The target was a stress-response A/B barrel domain-containing protein: MFIHSVYFWLKPALSAQDHQTFLEGIASLTEIETVAHGYWGKPAATDRPIIEKGYSYGLVLVFKDQEAHDAYQVDPVHDLFRERCSPFWNRVTIFDTVQEA

The starting binder was an antibody Fv, numbered sequentially along its heavy (H:) and light (L:) chains: VH: QLQLQESGPGLVKPSETLTLTCTVSGGSITAYNSYWVWIRQPPGKGLEWIGHILYGGSPKYNPSLKSRVTVSVDTSKNQFSLKLNSVAATDTALYYCARHLVPKSAAAIDIWGQGTLVTVSS VL: QSALTQPASVSGSPGQSITISCTGTSSDVGNLEYASWYQQHPGKAPELMIYKVSKRPSGVSDRFSGSKSGNTASLTISGLQAEDEADYYCSSYVKGGSSVFGGGTKLTVL

Structure prediction before any mutation:
């Protein structure tokens, strides 16, 4: 399996409308046909010092394989999200993980 | 029922600027998943994609027209516009505005305006 | 950007099936995964007939079907009728949100 984990630091002064647009956008990514499982949300209420909690939203997408992930990257819904929502964040961090056999 | 209506001059002189406006009714120009598109068709010829704009994004243009074309949005009037500079007889065409909808599993031009004929002539 | 190539014309008799092809170069149009087909009668705006290769919008007859193989998309019209006489355009989504049209095919029903 291929696991695509994305963490967004949103700009602090987003309007309510822009924030809602981001939520619509991030949710739409989980519905892309080649996504096997998709989850998104806010940092959990955990407080160990090693835990990264500075992001605004996390997105975790599970793909059957790298081919499915590559199809996601060129999907029109992904292009739309990037075009419409990329002005809303200061920072994005991505972790791509392949399941060990 | 989303509807699109082109408006603008039917006749433009060579070297002048063509300006067309598309009025969107039954929907919002700011819709998340809608690209607002301009397409033309010279008499007896095929469809040519001119360019589009996504609200909150940057416009995109056909490379062959890029140096002369501008597409813009006016959210207060729920309209988008085409400006084509330095027109010539070869810009004579039927001009359509259209919507390119991007739902989760598809992308297509599903709504077209009726088209407006623009003639470039002295 | 890549061009989409269509035959200039096709013809068929009432009741027959015909197929219109649309071939592209591969990189910009992504193997035609988002191919769409438009019907245009004289003096009218184009109308969407097929999207995402093979899907029909509500209200489009099931006589219209779409498929692809490699870099070639196909529109098939079965049970050909006089009203099917029109120009047909294929189109594809291009990465980054733009589109490209084929040159069009004139269908004549004899």

Every structure and outcome here was predicted by computer, with nothing measured in a lab.

## Threonine in CDR-H2

The first mutant, H:G57T, replaced a glycine that only grazed the target's Glu83. Its predicted interaction was far weaker than that of the starting design, which remained the parent sequence. No reliable bound structure emerged, so there were no new contacts to explain the loss.

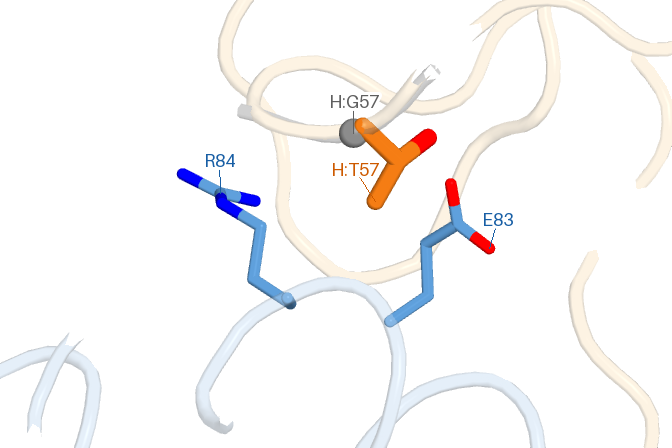
H:G57T overlaid on the earlier pose, with the old residue in gray, the new side chain in orange, and target Glu83 and Arg84 in blue. Here and below, any dashes link polar atoms that lie close in one sampled model; the text follows the consensus of the predictions, so the two can differ.

## Around the target's aspartates

Next came H:G57N + L:Y34D + L:Y93F + L:G96L. H:Gly57 lay beside target Glu83. L:Tyr34 and L:Tyr93 both rested on target Pro76 and hydrogen-bonded to Asp75 and Asp79, respectively, while L:Gly96 made a backbone hydrogen bond with Asp79.

These changes severely impaired predicted binding and were dropped. The mutant could not be placed with confidence. Putting an aspartate near Asp75 and removing the hydroxyl that reached Asp79 were both plausible costs, though neither was tested alone.

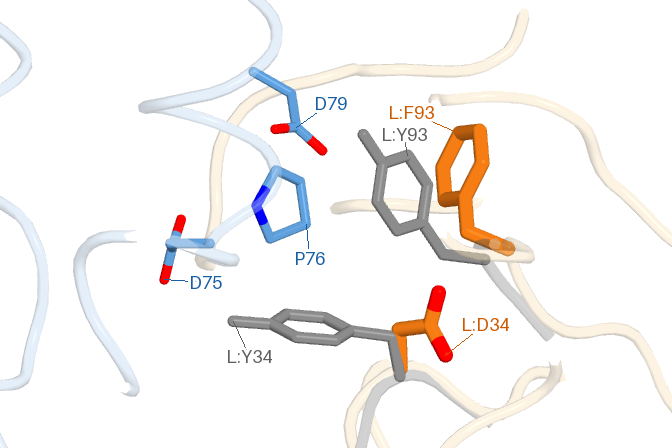
L:Y93F and L:Y34D overlaid on the earlier pose, with target Asp75, Pro76 and Asp79.

## Alanines in CDR-H1

H:Y32A + H:Y35A removed two aromatic rings. H:Tyr32 lay against target Thr21, Glu24, Gly25, Leu80 and Arg84, with a backbone hydrogen bond to Arg84, and H:Tyr35 also touched Leu80.

The pair greatly destabilized the modelled complex and was not kept. No dependable pose remained. Alanine's methyl group was probably too small to cover the helical surface that the rings had occupied.

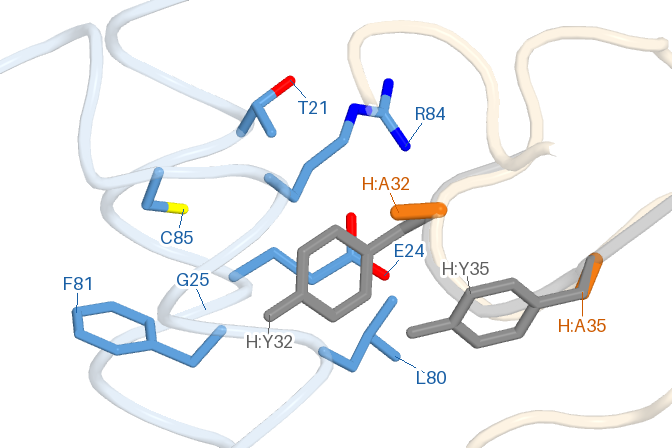
H:Y32A and H:Y35A overlaid on the earlier pose, near target Thr21, Glu24, Leu80 and Arg84.

## Larger side chains in three loops

H:Y32W + H:V102L + L:K95W + L:G96S enlarged four residues. H:Tyr32 spanned the target from Thr21 across to Arg84, and H:Val102 sat on Pro76, Val77 and Leu80. L:Lys95 brushed target Gln73, Val74 and Asp79, while L:Gly96 hydrogen-bonded to Asp79.

By the prediction, this combination probably hurt binding badly, and the parent sequence stayed. Crowding was one possible cause, but without a trustworthy pose no swap could be singled out.

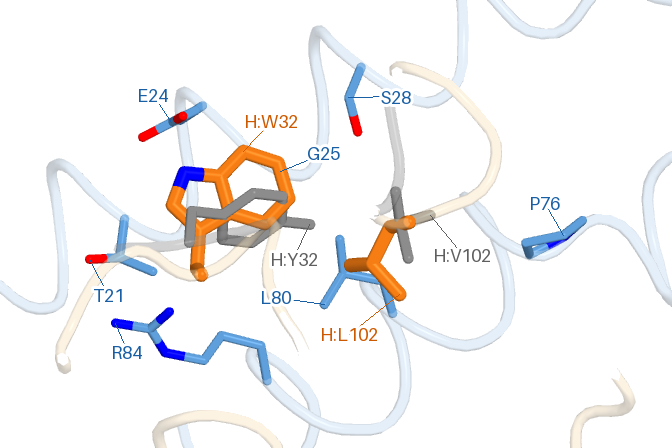
H:Y32W and H:V102L overlaid on the earlier pose, near target Glu24, Pro76, Leu80 and Arg84.

## Aromatics in CDR-H1 and CDR-H3

H:Y32W + H:K104F changed the tyrosine lying across the target's helices and a lysine that formed a salt bridge with target Glu31. Predicted affinity was heavily compromised, and both swaps were discarded.

The binding geometry became uncertain. Phenylalanine cannot form a salt bridge, which may have mattered, but its effect could not be separated from the tryptophan's.

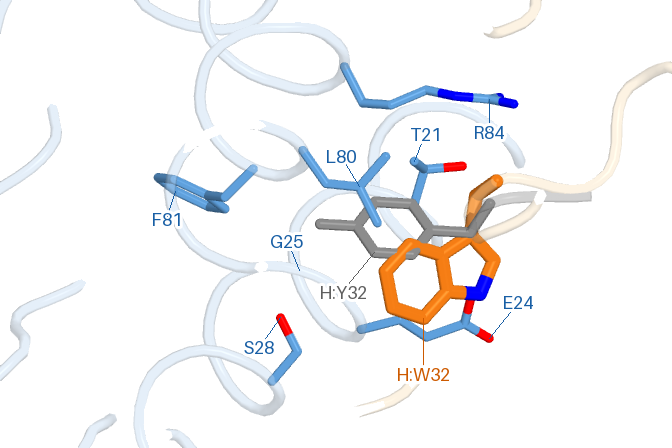
H:Y32W with target residues including Glu24, Ser28, Leu80 and Arg84.

## Phenylalanines in CDR-H2

H:L54F + H:K60F replaced a leucine nestled against target Leu80, Glu83 and Arg84, and a lysine salt-bridged to Glu83. The modelled interaction lost strength against the parent sequence, which was retained.

H:Phe54 still met Glu83 and Arg84 but no longer Leu80, and H:Phe60 made no lasting contact. H:Ser58 also lost its backbone hydrogen bond with Glu83. Stripping polar partners from that glutamate likely contributed.

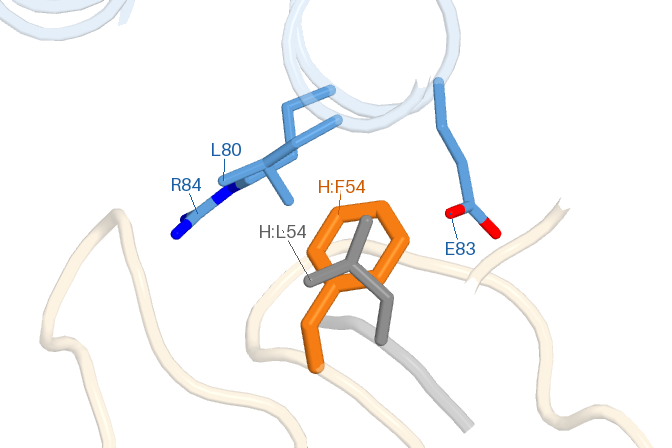
H:L54F with target Leu80, Glu83 and Arg84.

## A proline and an asparagine

H:P103I + L:N31G altered two peripheral residues. H:Pro103 just reached target Val77, and L:Asn31 had no regular contact with the target. Predicted binding was enhanced, and this mutant became the parent sequence.

The contacts did not explain why: H:Ile103 still only skimmed Val77, and L:Gly31 stayed clear. Removing a proline and adding a glycine both free the backbone, so either loop may have settled differently.

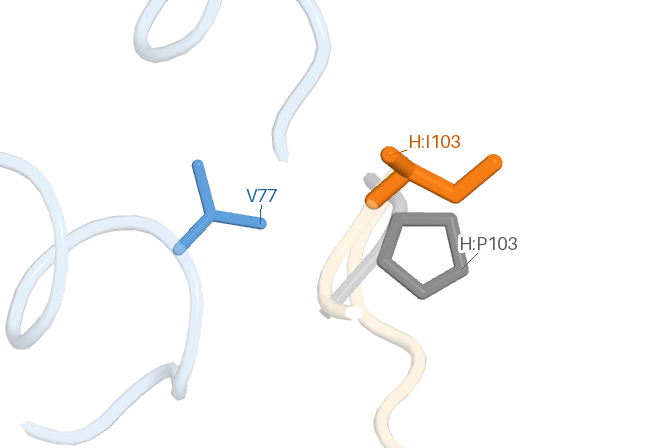
H:P103I beside target Val77.

## Swaps in CDR-H1 and CDR-L2

H:Y32I + L:K52N exchanged the helix-spanning tyrosine and a lysine salt-bridged to target Glu33. The computed complex was strongly destabilized, so neither swap was carried forward.

H:Ile32 touched only target Glu24 and Arg84, and its backbone hydrogen bond was gone. L:Asn52 made no stable contact, although L:Lys55 took over the salt bridge and L:Tyr93 gained packing against Asp79. The smaller footprint at H:32 was a likely contributor.

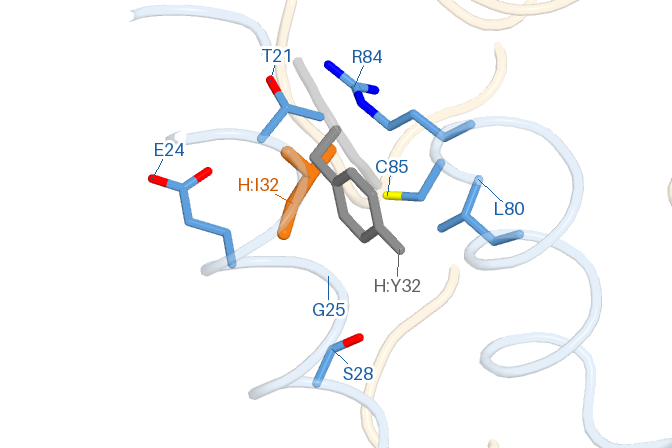
H:Y32I with target residues including Thr21, Glu24, Leu80 and Arg84.

## Along the helix from Asp79 to Arg84

In H:A31T + H:Y32W + H:S58T + L:K95R, the original heavy-chain residues all made backbone hydrogen bonds: H:Ala31 and H:Tyr32 with target Arg84, and H:Ser58 with Glu83. L:Lys95 by now leaned on target Val74.

The set probably impaired binding, as modelled, and was left behind. Those hydrogen bonds survived, L:Arg95 added a salt bridge to Asp79, and L:Tyr93 pressed against the same aspartate. H:Trp32 traded Thr21 for Ser28, a shift that may have outweighed the additions.

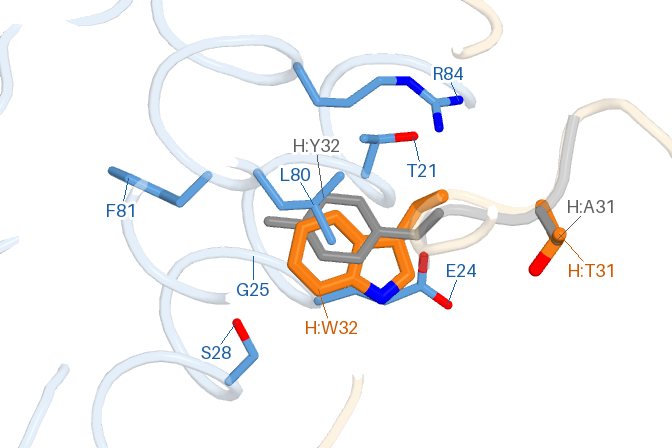
H:Y32W and H:A31T near target Thr21, Ser28, Leu80 and Arg84.

## Threonine in CDR-H2 again

H:G57T was now tried on the parent sequence carrying H:P103I + L:N31G, where the glycine still only grazed target Glu83. Predicted affinity improved, and the swap was kept.

H:Thr57 sat against Glu83 and H:Tyr55 gained packing on Arg84, while H:Ser58 gave up its backbone hydrogen bond. The closer fit presumably repaid that loss. The same swap had been very damaging in the starting design, so its predicted value depended on the changes made in between.

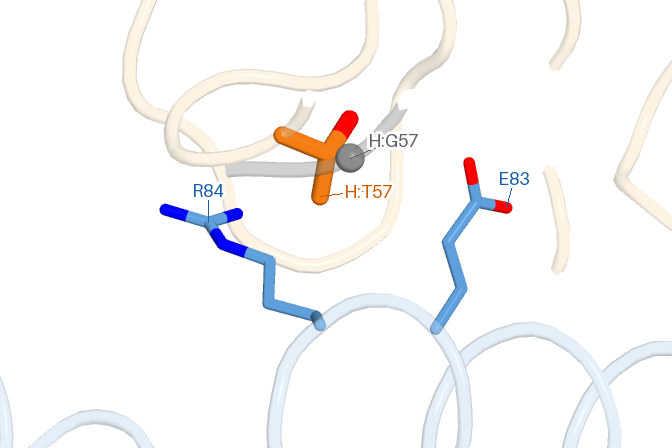
H:G57T beside target Glu83 and Arg84.

## All three heavy-chain loops

H:T30D + H:Y32W + H:L54I + H:A107L came next. H:Thr30 and H:Tyr32 made backbone hydrogen bonds with target Arg84, H:Leu54 contacted Leu80, Glu83 and Arg84, and H:Ala107 touched Pro76.

The predicted interaction lost a great deal of strength, and the mutant was dropped. H:Trp32 spread onto Ser28, Phe81 and Cys85, and H:Leu107 kept Pro76. However, H:Asp30 merely brushed Gln17 and Arg84, H:Ile54 held only Leu80, and H:Tyr35 lost a hydrogen bond it had acquired with Glu83. A looser grip on Glu83 and Arg84 may have been part of the cost.

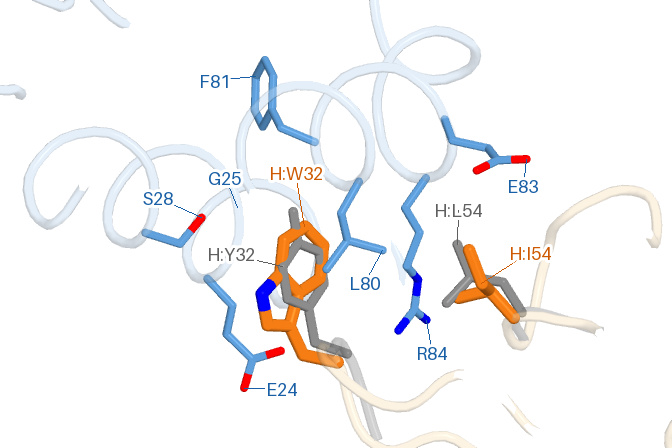
H:Y32W and H:L54I near target Ser28, Leu80, Phe81, Glu83 and Arg84.

## A tyrosine on each chain

H:Y32L + L:Y93T replaced the heavy-chain ring lying across the target's helices and the light-chain ring that engaged Pro76 and Asp79. A large impairment of predicted binding followed, and the parent sequence stood.

No convincing pose was found. Leucine and threonine both lack tyrosine's reach and flat face, so packing may have suffered at either site.

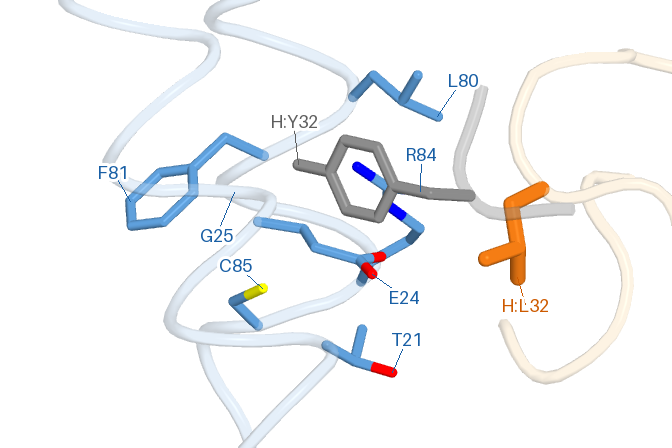
H:Y32L with target residues including Thr21, Gly25, Leu80 and Arg84.

## Valine in CDR-L1

L:A35V enlarged an alanine that had no consistent target contact. It left the modelled complex about as stable as before and was not adopted. L:Val35 did not engage the target either, suggesting that the extra bulk was simply tolerated.

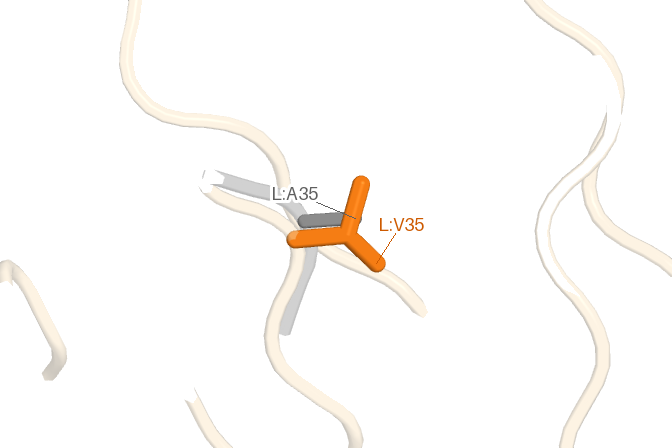
L:A35V, with no target residue near enough to draw.

## Serine, tryptophan and two valines

In H:A31S + H:Y32W + H:T57V + L:S99V, the first two positions had backbone hydrogen bonds with target Arg84. H:Thr57 rested on Glu83, and L:Ser99 had no steady partner on the target.

The prediction was that these swaps probably weakened binding, and the mutant was set aside. Both hydrogen bonds persisted, H:Val57 touched Arg84 as well as Glu83, and L:Val99 stayed off the target. H:Trp32 gained Ser28 and Phe81 but left Thr21, so its fit was again a suspect.

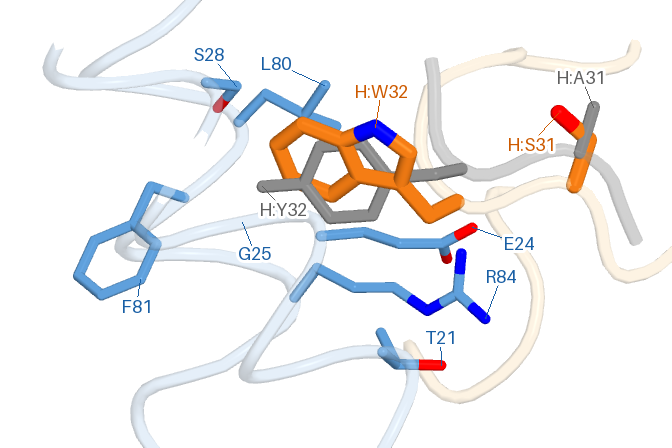
H:Y32W and H:A31S near target Thr21, Ser28, Phe81 and Arg84.

## Three serines and a valine

H:T30S + H:A106S + H:A108S + L:S99V involved just one residue in steady contact with the target, H:Thr30, which made a backbone hydrogen bond with Arg84. Computed affinity improved, and all four swaps entered the parent sequence.

H:Ser30 kept that bond, H:Ser106 lightly touched target Pro76, and the other two remained out of contact. Such small differences did not account for the gain. Subtle reshaping of the loops was possible, but no single swap could be credited.

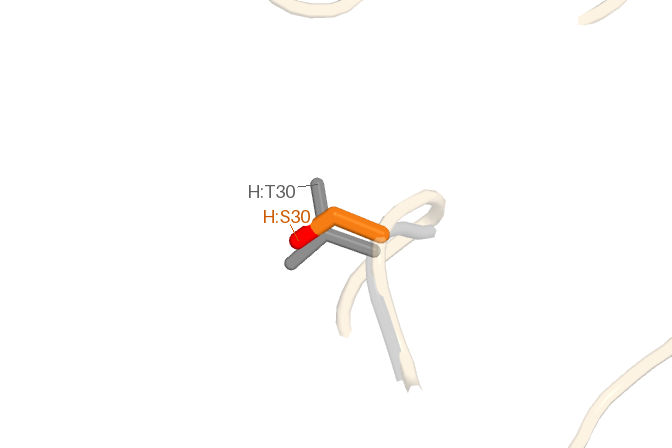
H:T30S, shown without any target residues.

## Tryptophan on its own

H:Y32W alone replaced the tyrosine that contacted target Thr21, Glu24, Gly25, Leu80 and Arg84. The predicted interaction became far weaker than the parent sequence's, and the swap was rejected.

H:Trp32 kept the backbone hydrogen bond and exchanged Thr21 for Ser28. Losing Thr21 may not have been the whole story, since an earlier tryptophan mutant kept it and also fared badly. More likely, tyrosine's smaller ring or its hydroxyl suited this surface better than the bulky indole.

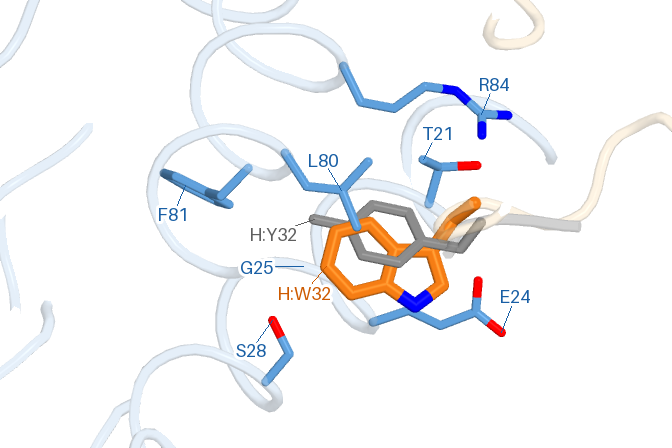
H:Y32W among target Thr21, Glu24, Gly25, Ser28, Leu80, Phe81 and Arg84.

## Aspartate in CDR-H2

H:S58D changed a serine that now made only glancing contact with target Glu83. There was essentially no net effect on predicted binding, and the serine stayed. H:Asp58 made no lasting contact, so its negative charge probably sat far enough from Glu83 to matter little.

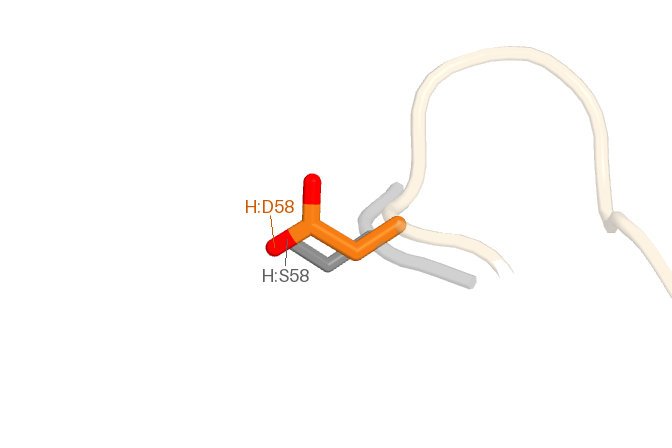
H:S58D, with no target residue close enough to show.

## What the predictions favored

The best design carried H:T30S + H:G57T + H:P103I + H:A106S + H:A108S + L:N31G + L:S99V and was predicted to bind far better than the start.

Its sequence was: VH: QLQLQESGPGLVKPSETLTLTCTVSGGSISAYNSYWVWIRQPPGKGLEWIGHILYGTSPKYNPSLKSRVTVSVDTSKNQFSLKLNSVAATDTALYYCARHLVIKSSASIDIWGQGTLVTVSS VL: QSALTQPASVSGSPGQSITISCTGTSSDVGGLEYASWYQQHPGKAPELMIYKVSKRPSGVSDRFSGSKSGNTASLTISGLQAEDEADYYCSSYVKGGSVVFGGGTKLTVL

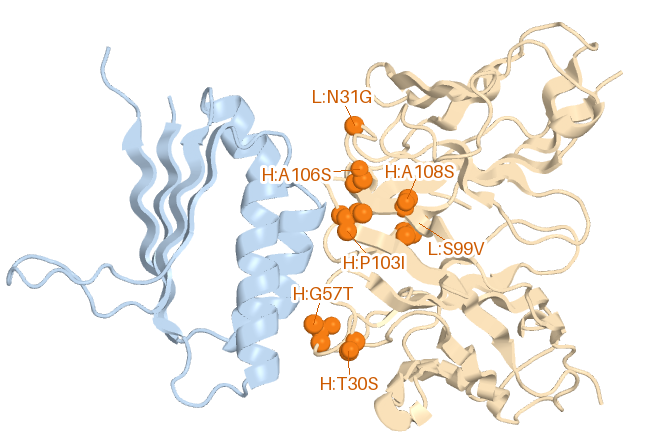
The whole final complex, with the target in pale blue, the binder in pale orange, and side chains that differ from the start as orange spheres.

The predictions most clearly favored tyrosine at H:32, bridging the target's Thr21, Glu24 and Gly25 to Leu80 and Arg84. Every mutant that replaced it fared worse, although only tryptophan was tested alone. Around it, the best design covered Leu80 with the aromatic H:Tyr35 and the medium-sized aliphatic H:Leu54 and H:Val102. Target Pro76 was enclosed by H:Val102, H:Ala107, L:Tyr34 and L:Tyr93.

The target's acidic residues were met by positive charges and hydroxyls: H:Lys60 and H:Tyr35 at Glu83, L:Lys52 at Glu33, L:Tyr93 at Asp79, and H:Ser105 at Asp75. Backbone hydrogen bonds at H:30, H:31, H:32 and H:55 held Arg84. Threonine at H:57 added useful packing on Glu83, but only after H:P103I + L:N31G were in place.

The modelling argued against combinations that resized the central side chains or removed partners of those acids, even when new contacts appeared. It favored keeping the tyrosines, hydrophobic packing and salt bridges intact while making modest swaps at their edges.